The starting design was a 118-residue nanobody, modelled with all three CDRs against a patch of strands and loops on human IgGFc-binding protein (FCGBP). All structures and binding outcomes here were computed, and none has been measured.

The target sequence was: AECQAWGDPHYVTLDGHRFNFQGTCEYLLSAPCHGPPLGAENFTVTVANEHRGSQAVSYTRSVTLQIYNHSLTLSARWPRKLQVDGVFVTLPFQLDSLLHAHLSGADVVVTTTSGLSLAFDGDSFVRLRVPAAYAGSLCGLCGNYNQDPADDLKAVGGKPAGWQVGGAQGCGECVSKPCPSPCT

The starting nanobody was: EVQLLESGGGEVQPGGSLRLSCAASGFRFDWYAINWYRQAPGKQREWVSTITSNGKTKYAESVKGRFTISRDNAKNTLYLQMSSLRAEDTAVYYCARSLKEWFDVKYWGQGTLVTVKP

Co-folded model of the target and the binder:
């Protein structure tokens, strides 16, 4: 299944739930929150969002995949480029037999041996494809991957801001616990 | 290639009305918030109004109740209906998909001049 974030921003979860969310902090997009299924690789995908001139909406500034003890970041600040562990690499990029990254049009696409695929167009469009082996084990803005769109935000009381994992005090008025509503 | 083309400016008497248009191309118009900004002679550009991709609107205090922003996603077109115009509304009006406000021509059209005669 595929989770998407695009535009100002719109989201569709791994289970097909659609919502809009205008947060400007760092948020968990997807991770196996109680550990991965037996034999599956652990991972974390986070997004950092920003305003772009208007305070009315936000956009995805960057997306970071943590997997295999490496951190891979794609960003609107440097389109068509990839940082691995904070250092720019040449595309196409190969990390042993573990993952491959390449350009496809405007997208930087990262694919892993574990079956994950992450793409970012350097503007606002994030796509995360997750293998079926992770079904039922995931949390974050992309939902729990149980084929039921109705419960994808239930763990945070219907409030996507509850998935905040980072941000300064000014960004995260709700930094110590999930907010009962979007941060104001 | 992103293009934003404003039109509809002109001269008007105080209290009059104008409707500005902005034709957009080169991006998924229905994905993004679109903005109006204006710049009077000798002044910095100022934000006027935003309409989000799902139609929520916001206005600068100086134009609330007088200006109405709208969009037609089928035509990739943004509008600004201006009413009760005042001399201080005289400016070049720009539409923009904000990314980097003042440096990146992808964000900004060429502008359309509105002159409100004193």
């Amino acid at each position: 299944a595929e989770c998407q974030a695009w535009g100002d921003p719109h989201y569709v979860t791994l289970d097909g739930h659609r919502f809009n969310f205008q947060g400007t902090c760092e948020y968990l997009l997807s991770a196996p929150c109680h550990g991965p299924p037996l034999g599956a690789e652990n991972f974390t995908v986070t997004v950092a969002n920003e305003h772009r001139g208007s305070q009315a909406v936000s956009y995805t500034r960057s997306v970071t995949l943590q997997i295999y003890n490496h951190s891979l970041t794609l960003s609107a600040r440097w389109p068509r480029k990839l940082q691995v562990d904070g250092v720019f690499v040449t595309l196409p990029f190969q990390l042993d037999s573990l993952l491959h990254a390449h350009l496809s049009g405007a997208d930087v696409v990262v694919t892993t041996t574990s079956g994950l695929s992450l793409a970012f167009d350097g503007d606002s469009f994030v796509r995360l494809r997750v293998p079926a082996a992770y079904a039922g084990s995931l949390c974050g803005l992309c939902g729990n991957y149980n084929q039921d769109p109705a419960d994808d935000l239930k763990a945070v009381g219907g409030k996507p801001a509850g998935w905040q994992v980072g941000g300064a005090q000014g960004c995260g008025e709700c930094v110590s616990k999930p907010c009962p509503s979007p941060c104001t | 290639e992103v293009q934003l083309l404003e039109s509809g400016g002109g001269e008007v008497q105080p209290g009059g009305s104008l409707r500005l248009s902005c034709a957009a191309s080169g991006f998924r118009f229905d994905w993004y918030a679109i903005n109006w900004y204006r710049q009077a002679p000798g002044k910095q550009r100022e934000w006027v109004s935003t309409i989000t991709s799902n139609g929520k609107t916001k206005y600068a205090e100086s134009v609330k109740g007088r200006f109405t922003i709208s969009r037609d996603n089928a035509k990739n077109t943004l509008y600004l209906q201006m009413s009760s115009l005042r001399a201080e509304d005289t400016a070049v009006y720009y539409c923009a998909r904000s990314l980097k406000e003042w440096f990146d021509v992808k964000y900004w059209g060429q502008g359309t001049l509105v002159t409100v005669k004193p």

Numbering is sequential along each chain and follows no antibody scheme. In CDR1, Trp31 lay against target Trp6 and Phe125, Tyr32 hydrogen-bonded to target Asp123 and Ser124, and the backbones of Trp31 and Ala33 engaged target Asp8. In CDR2, Thr50 bonded to target Ser54, Thr52 touched target Val57, and Ser53 bonded to target Asp8 and His10. In CDR3, Arg97 formed a salt bridge with target Asp123, and Ser98 met target Arg52. Each mutant was made from, and compared with, the best design so far, called the reference.

The predicted effect of Ser98→Asp on binding, judged against the starting design, was an improvement. The serine had hydrogen-bonded to the backbone of target Arg52. Aspartate gave up that bond but stayed against the arginine, while binder Leu99 gained a backbone-to-backbone bond with it. A carboxylate beside this positive residue plausibly outweighed the cost of approaching target Asp123. The mutant became the reference.

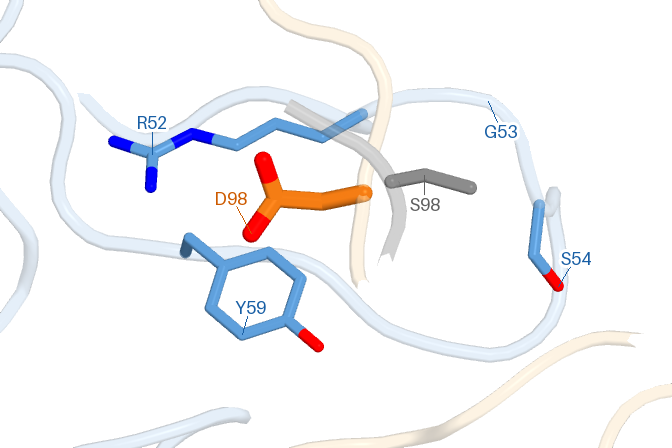
Ser98→Asp is shown with the old side chain in gray, the new one in orange, and target Arg52, Gly53, Ser54 and Tyr59 in blue. These views use one predicted model apiece and draw its polar contacts as dashes; the text follows the consensus of the predictions, so the two can differ.

The Lys58→Tyr/Lys100→Arg mutant was predicted to be a better binder than the reference. Neither position changed partners: residue 58, in CDR2, still touched target Ala56, and residue 100, in CDR3, still lay against target Arg52 despite their like charges. A ring may cover the alanine better, and arginines can stack, but the contacts did not explain the gain or assign it to either edit. Both were carried forward.

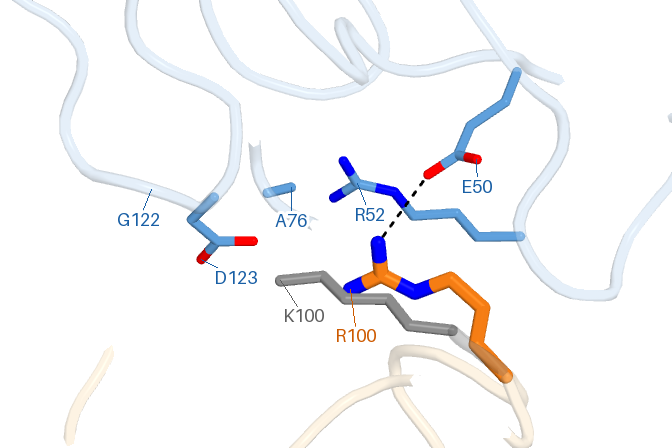
Lys100→Arg is shown with target Glu50, Arg52, Ala76, Gly122 and Asp123.

Computed binding by the Tyr32→Gln/Trp102→His mutant trailed far behind that of the reference. Glutamine kept a contact with target Tyr59 but lost the tyrosine's contact with target Gly7 and its hydrogen bonds to Asp123 and Ser124. In CDR3, Trp102 had rested on target Arg77, whereas histidine found no stable partner. A new salt bridge between binder Arg28 and target Asp121 evidently did not compensate. Both smaller side chains probably lacked reach, though their effects could not be separated, and neither was kept.

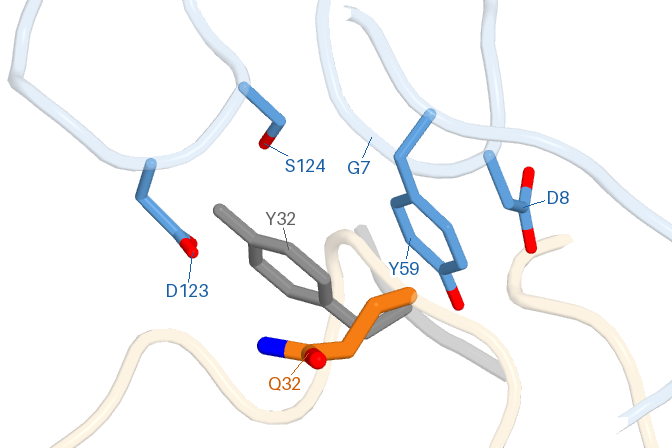
Tyr32→Gln is shown with target Gly7, Asp8, Tyr59, Asp123 and Ser124.

Carrying Asn54→Glu/Trp102→Tyr, the nanobody was expected to attach more firmly. In CDR2, Asn54 had only grazed target Asn20; the longer glutamate hydrogen-bonded to it and lay against target His10. Tyr102 preserved the aromatic contact with target Arg77 and added packing and a hydrogen bond to target Glu50, a natural partner for a phenolic hydroxyl. Either edit or both could have supplied the gain, and the pair entered the reference.

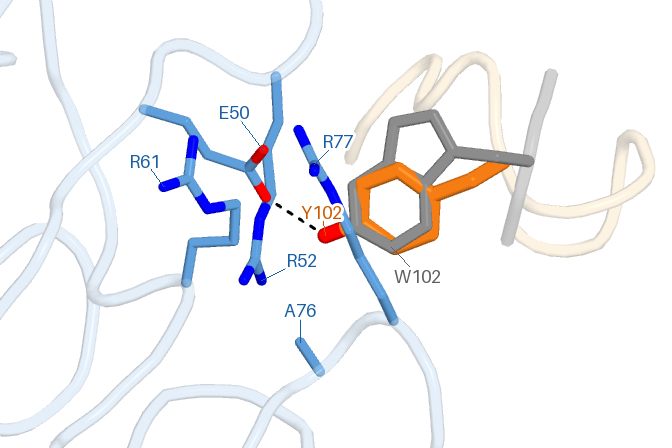
Trp102→Tyr is shown with target Glu50, Arg52, Arg61, Ala76 and Arg77.

With Thr50→Gln, the direction of predicted binding was downward. Glutamine still hydrogen-bonded to target Ser54 but no longer packed against it. Binder Ala33 also lost its contact with target Val57, and framework Tyr37 lost a bond to the backbone of target Gly53. The longer side chain may have nudged this target loop away. Thr50 stayed.

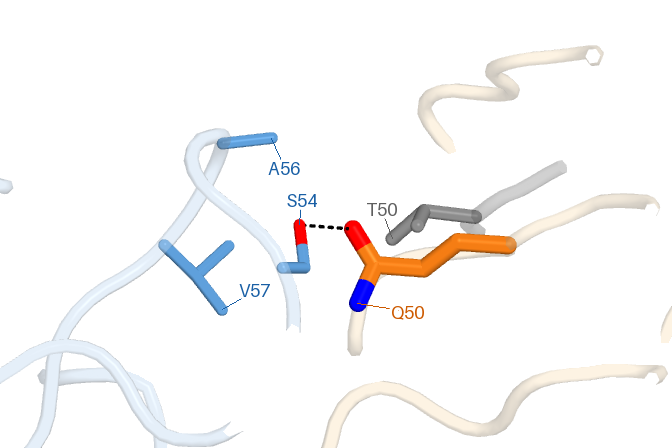
Thr50→Gln is shown with target Ser54, Ala56 and Val57.

It seemed that Glu54→Asn/Asp98→Val left predicted affinity far lower. The mutant could not be placed reliably on the target, so there were no new contacts to read. The edits removed the glutamate that reached target His10 and Asn20, along with the negative charge beside target Arg52. Either loss might have mattered, and the reference was unchanged.

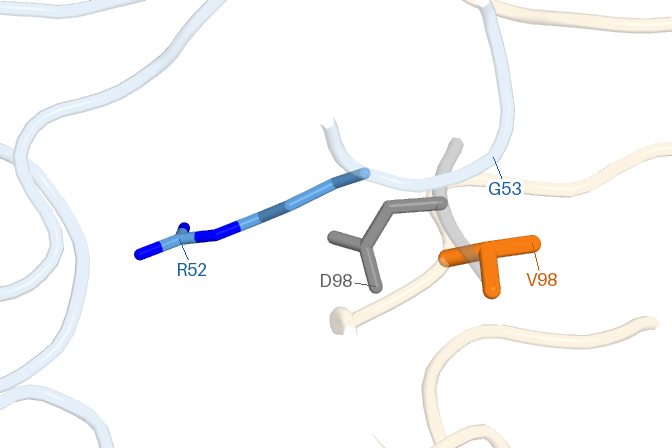
Asp98→Val is shown with target Arg52 and Gly53.

The modelled effect of Phe103→His on binding was about neutral. Histidine rested on target Pro79 as phenylalanine had, suggesting that this CDR3 position could accept a more polar ring. Contacts appeared elsewhere, from binder Tyr37, Thr50 and Leu99 to target Ser54, Ala56 and Gly53 respectively, but brought no clear advantage. The edit was not retained.

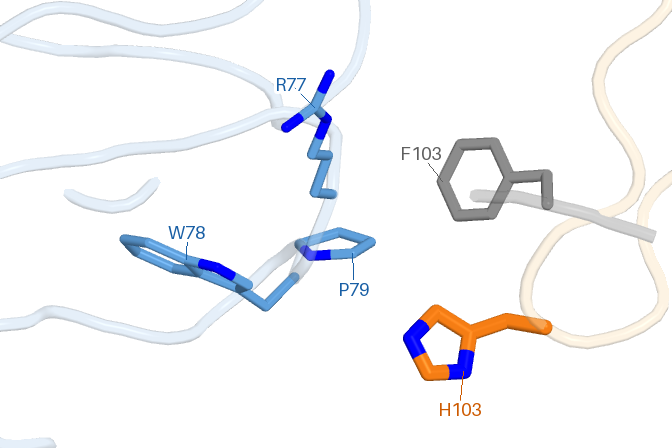
Phe103→His is shown with target Arg77, Trp78 and Pro79, the old binder laid onto the new pose.

The Tyr32→Trp/Glu54→Asn mutant was predicted to be a far worse binder than the reference, and it yielded no trustworthy pose. It replaced both the tyrosine that bonded to target Asp123 and Ser124 and the glutamate that bonded to target Asn20. This mutant alone could not show which change did the damage, and both were discarded.

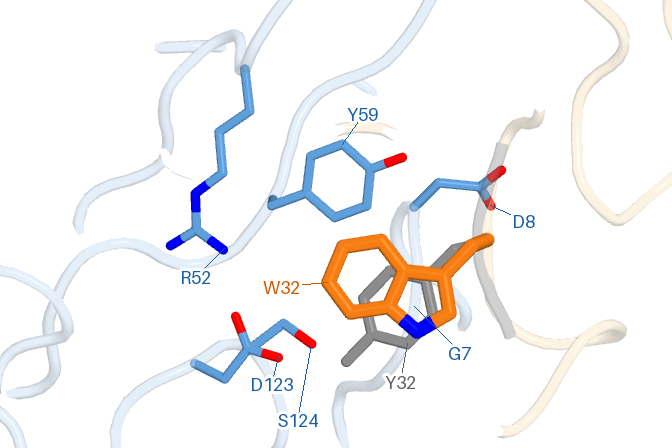
Tyr32→Trp, from the double mutant, is shown with target Gly7, Asp8, Arg52, Tyr59, Asp123 and Ser124.

With Tyr32→Trp alone, computed binding also fell far short of the reference, again without a reliable pose. This edit was therefore enough for a large loss even with binder Glu54 present. Tyrosine had fitted against target Tyr59 and Ser124 while bonding to Asp123 and Ser124, and a bulkier indole with no hydroxyl probably could not do both. Together with the earlier glutamine mutant, this suggested that neither polarity nor aromaticity alone would serve. Tyr32 remained.

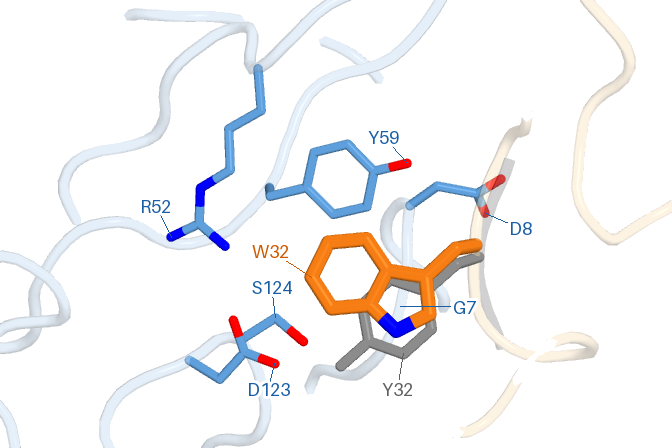
Tyr32→Trp, as a single edit, is shown with target Gly7, Asp8, Arg52, Tyr59, Asp123 and Ser124.

Carrying Phe103→Tyr, the nanobody was expected to hold the target more firmly. The ring still lay on target Pro79, and no new contact accounted for the gain. Aromatic faces pair well with proline, and tyrosine may do so more favorably here than phenylalanine or histidine. This mutant became the reference.

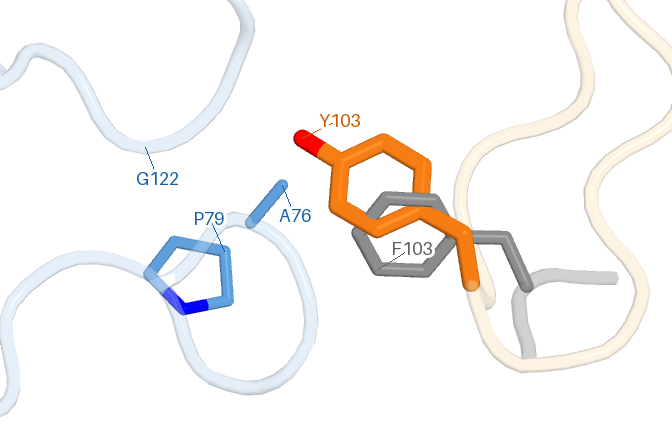
Phe103→Tyr is shown with target Ala76, Pro79 and Gly122.

For Glu54→Met, predicted binding showed no clear movement either way. Methionine kept the contact with target His10 but lost the hydrogen bond to Asn20. Meanwhile binder Tyr37 and Trp47 picked up contacts with target Gly53 and Pro178 respectively, and binder Lys56 bonded to the backbone of target Val175. Either the lost bond mattered little or these gains offset it. The reference kept its glutamate.

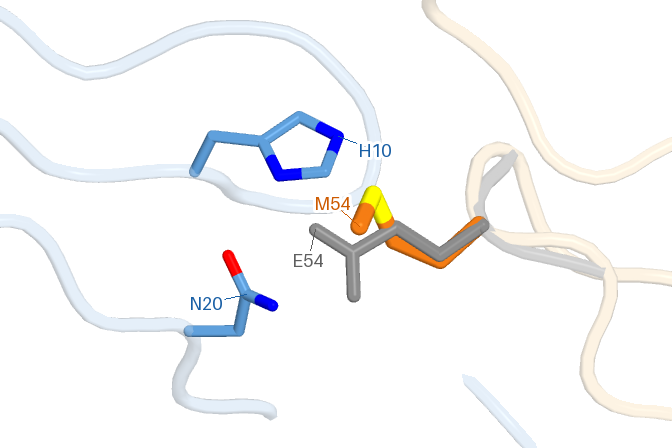
Glu54→Met is shown with target His10 and Asn20.

Ala33→Asn appeared to leave modelled affinity far lower, with no dependable placement on the target. Alanine had sat against target Asp8 and Val57 while its backbone bonded to Asp8 and Tyr59. So close an approach probably left room for little more than a methyl group. The edit was dropped.

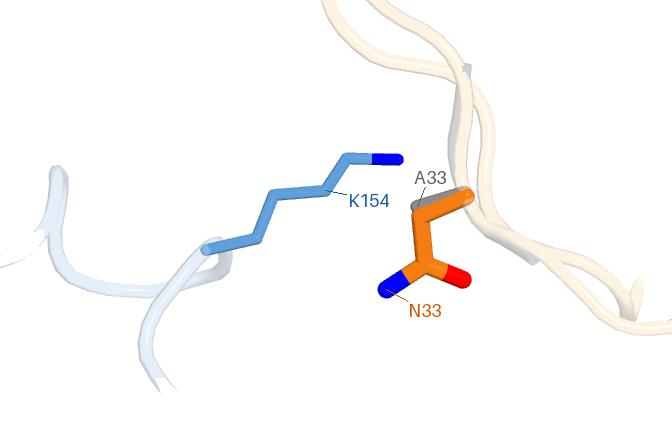
Ala33→Asn is shown with target Lys154, the old binder laid onto the new pose.

The predicted effect of Ala33→His/Tyr58→Asn on binding was a large reduction, and the pose was again uncertain. Histidine put a ring where alanine had fitted closely, while asparagine removed the ring that touched target Ala56. Crowding at binder position 33 would agree with the preceding mutant, though a cost at position 58 could not be excluded. Neither edit was kept.

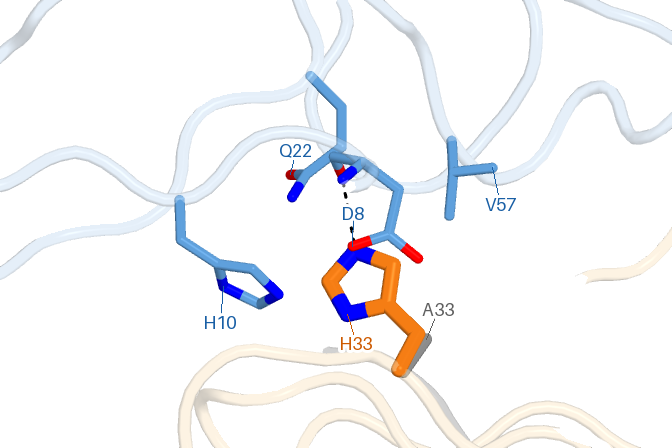
Ala33→His is shown with target Asp8, His10, Gln22 and Val57, the old binder laid onto the new pose.

The Trp31→Tyr mutant was computed to be a worse binder than the reference. Tryptophan had spanned target Trp6 and Phe125, with a backbone bond to Asp8; tyrosine kept only the Trp6 contact. Binder Tyr32 also stopped packing against target Ser124, Ala33 lost its bond to target Tyr59, and Thr52 left target Val57. The broad indole apparently helped seat its neighbors, and Trp31 was retained.

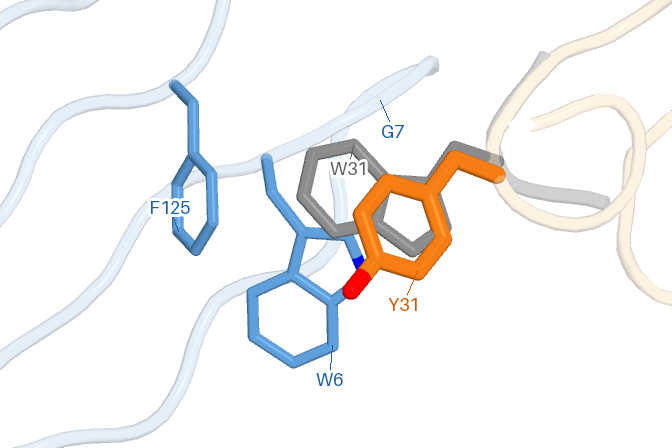
Trp31→Tyr is shown with target Trp6, Gly7 and Phe125.

The best design of the series carried Asn54→Glu/Lys58→Tyr/Ser98→Asp/Lys100→Arg/Trp102→Tyr/Phe103→Tyr. It was predicted to bind far better than the start, with a confidently modelled interface.

Its sequence was: EVQLLESGGGEVQPGGSLRLSCAASGFRFDWYAINWYRQAPGKQREWVSTITSEGKTYYAESVKGRFTISRDNAKNTLYLQMSSLRAEDTAVYYCARDLREYYDVKYWGQGTLVTVKP

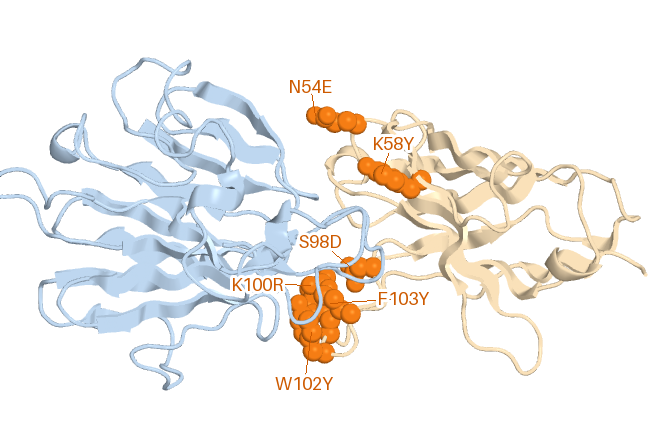
The whole final complex is shown with the target in pale blue, the binder in pale orange, and side chains that differ from the start as orange spheres.

For this target, the predictions favored a closely fitted CDR1: a broad aromatic Trp31 across target Trp6 and Phe125, Tyr32 bonding to target Asp123 and Ser124, and a small Ala33 whose backbone could reach target Asp8 and Tyr59. In CDR2 they favored a compact Thr50 beside target Ser54 and accepted either glutamate or methionine at binder position 54, both long enough to reach target His10. Tyr58, over target Ala56, was supported only jointly with Arg100.

In CDR3 they favored an acidic Asp98 against target Arg52, flanked by Arg97 and Arg100, both salt-bridged to target Asp123 in the final model. Tyrosine suited position 103, on target Pro79, and probably position 102, against target Glu50 and Arg77, although that edit was never tested alone. The changes to avoid, by these predictions, were shrinking Trp31, replacing Tyr32, enlarging Ala33 and lengthening Thr50.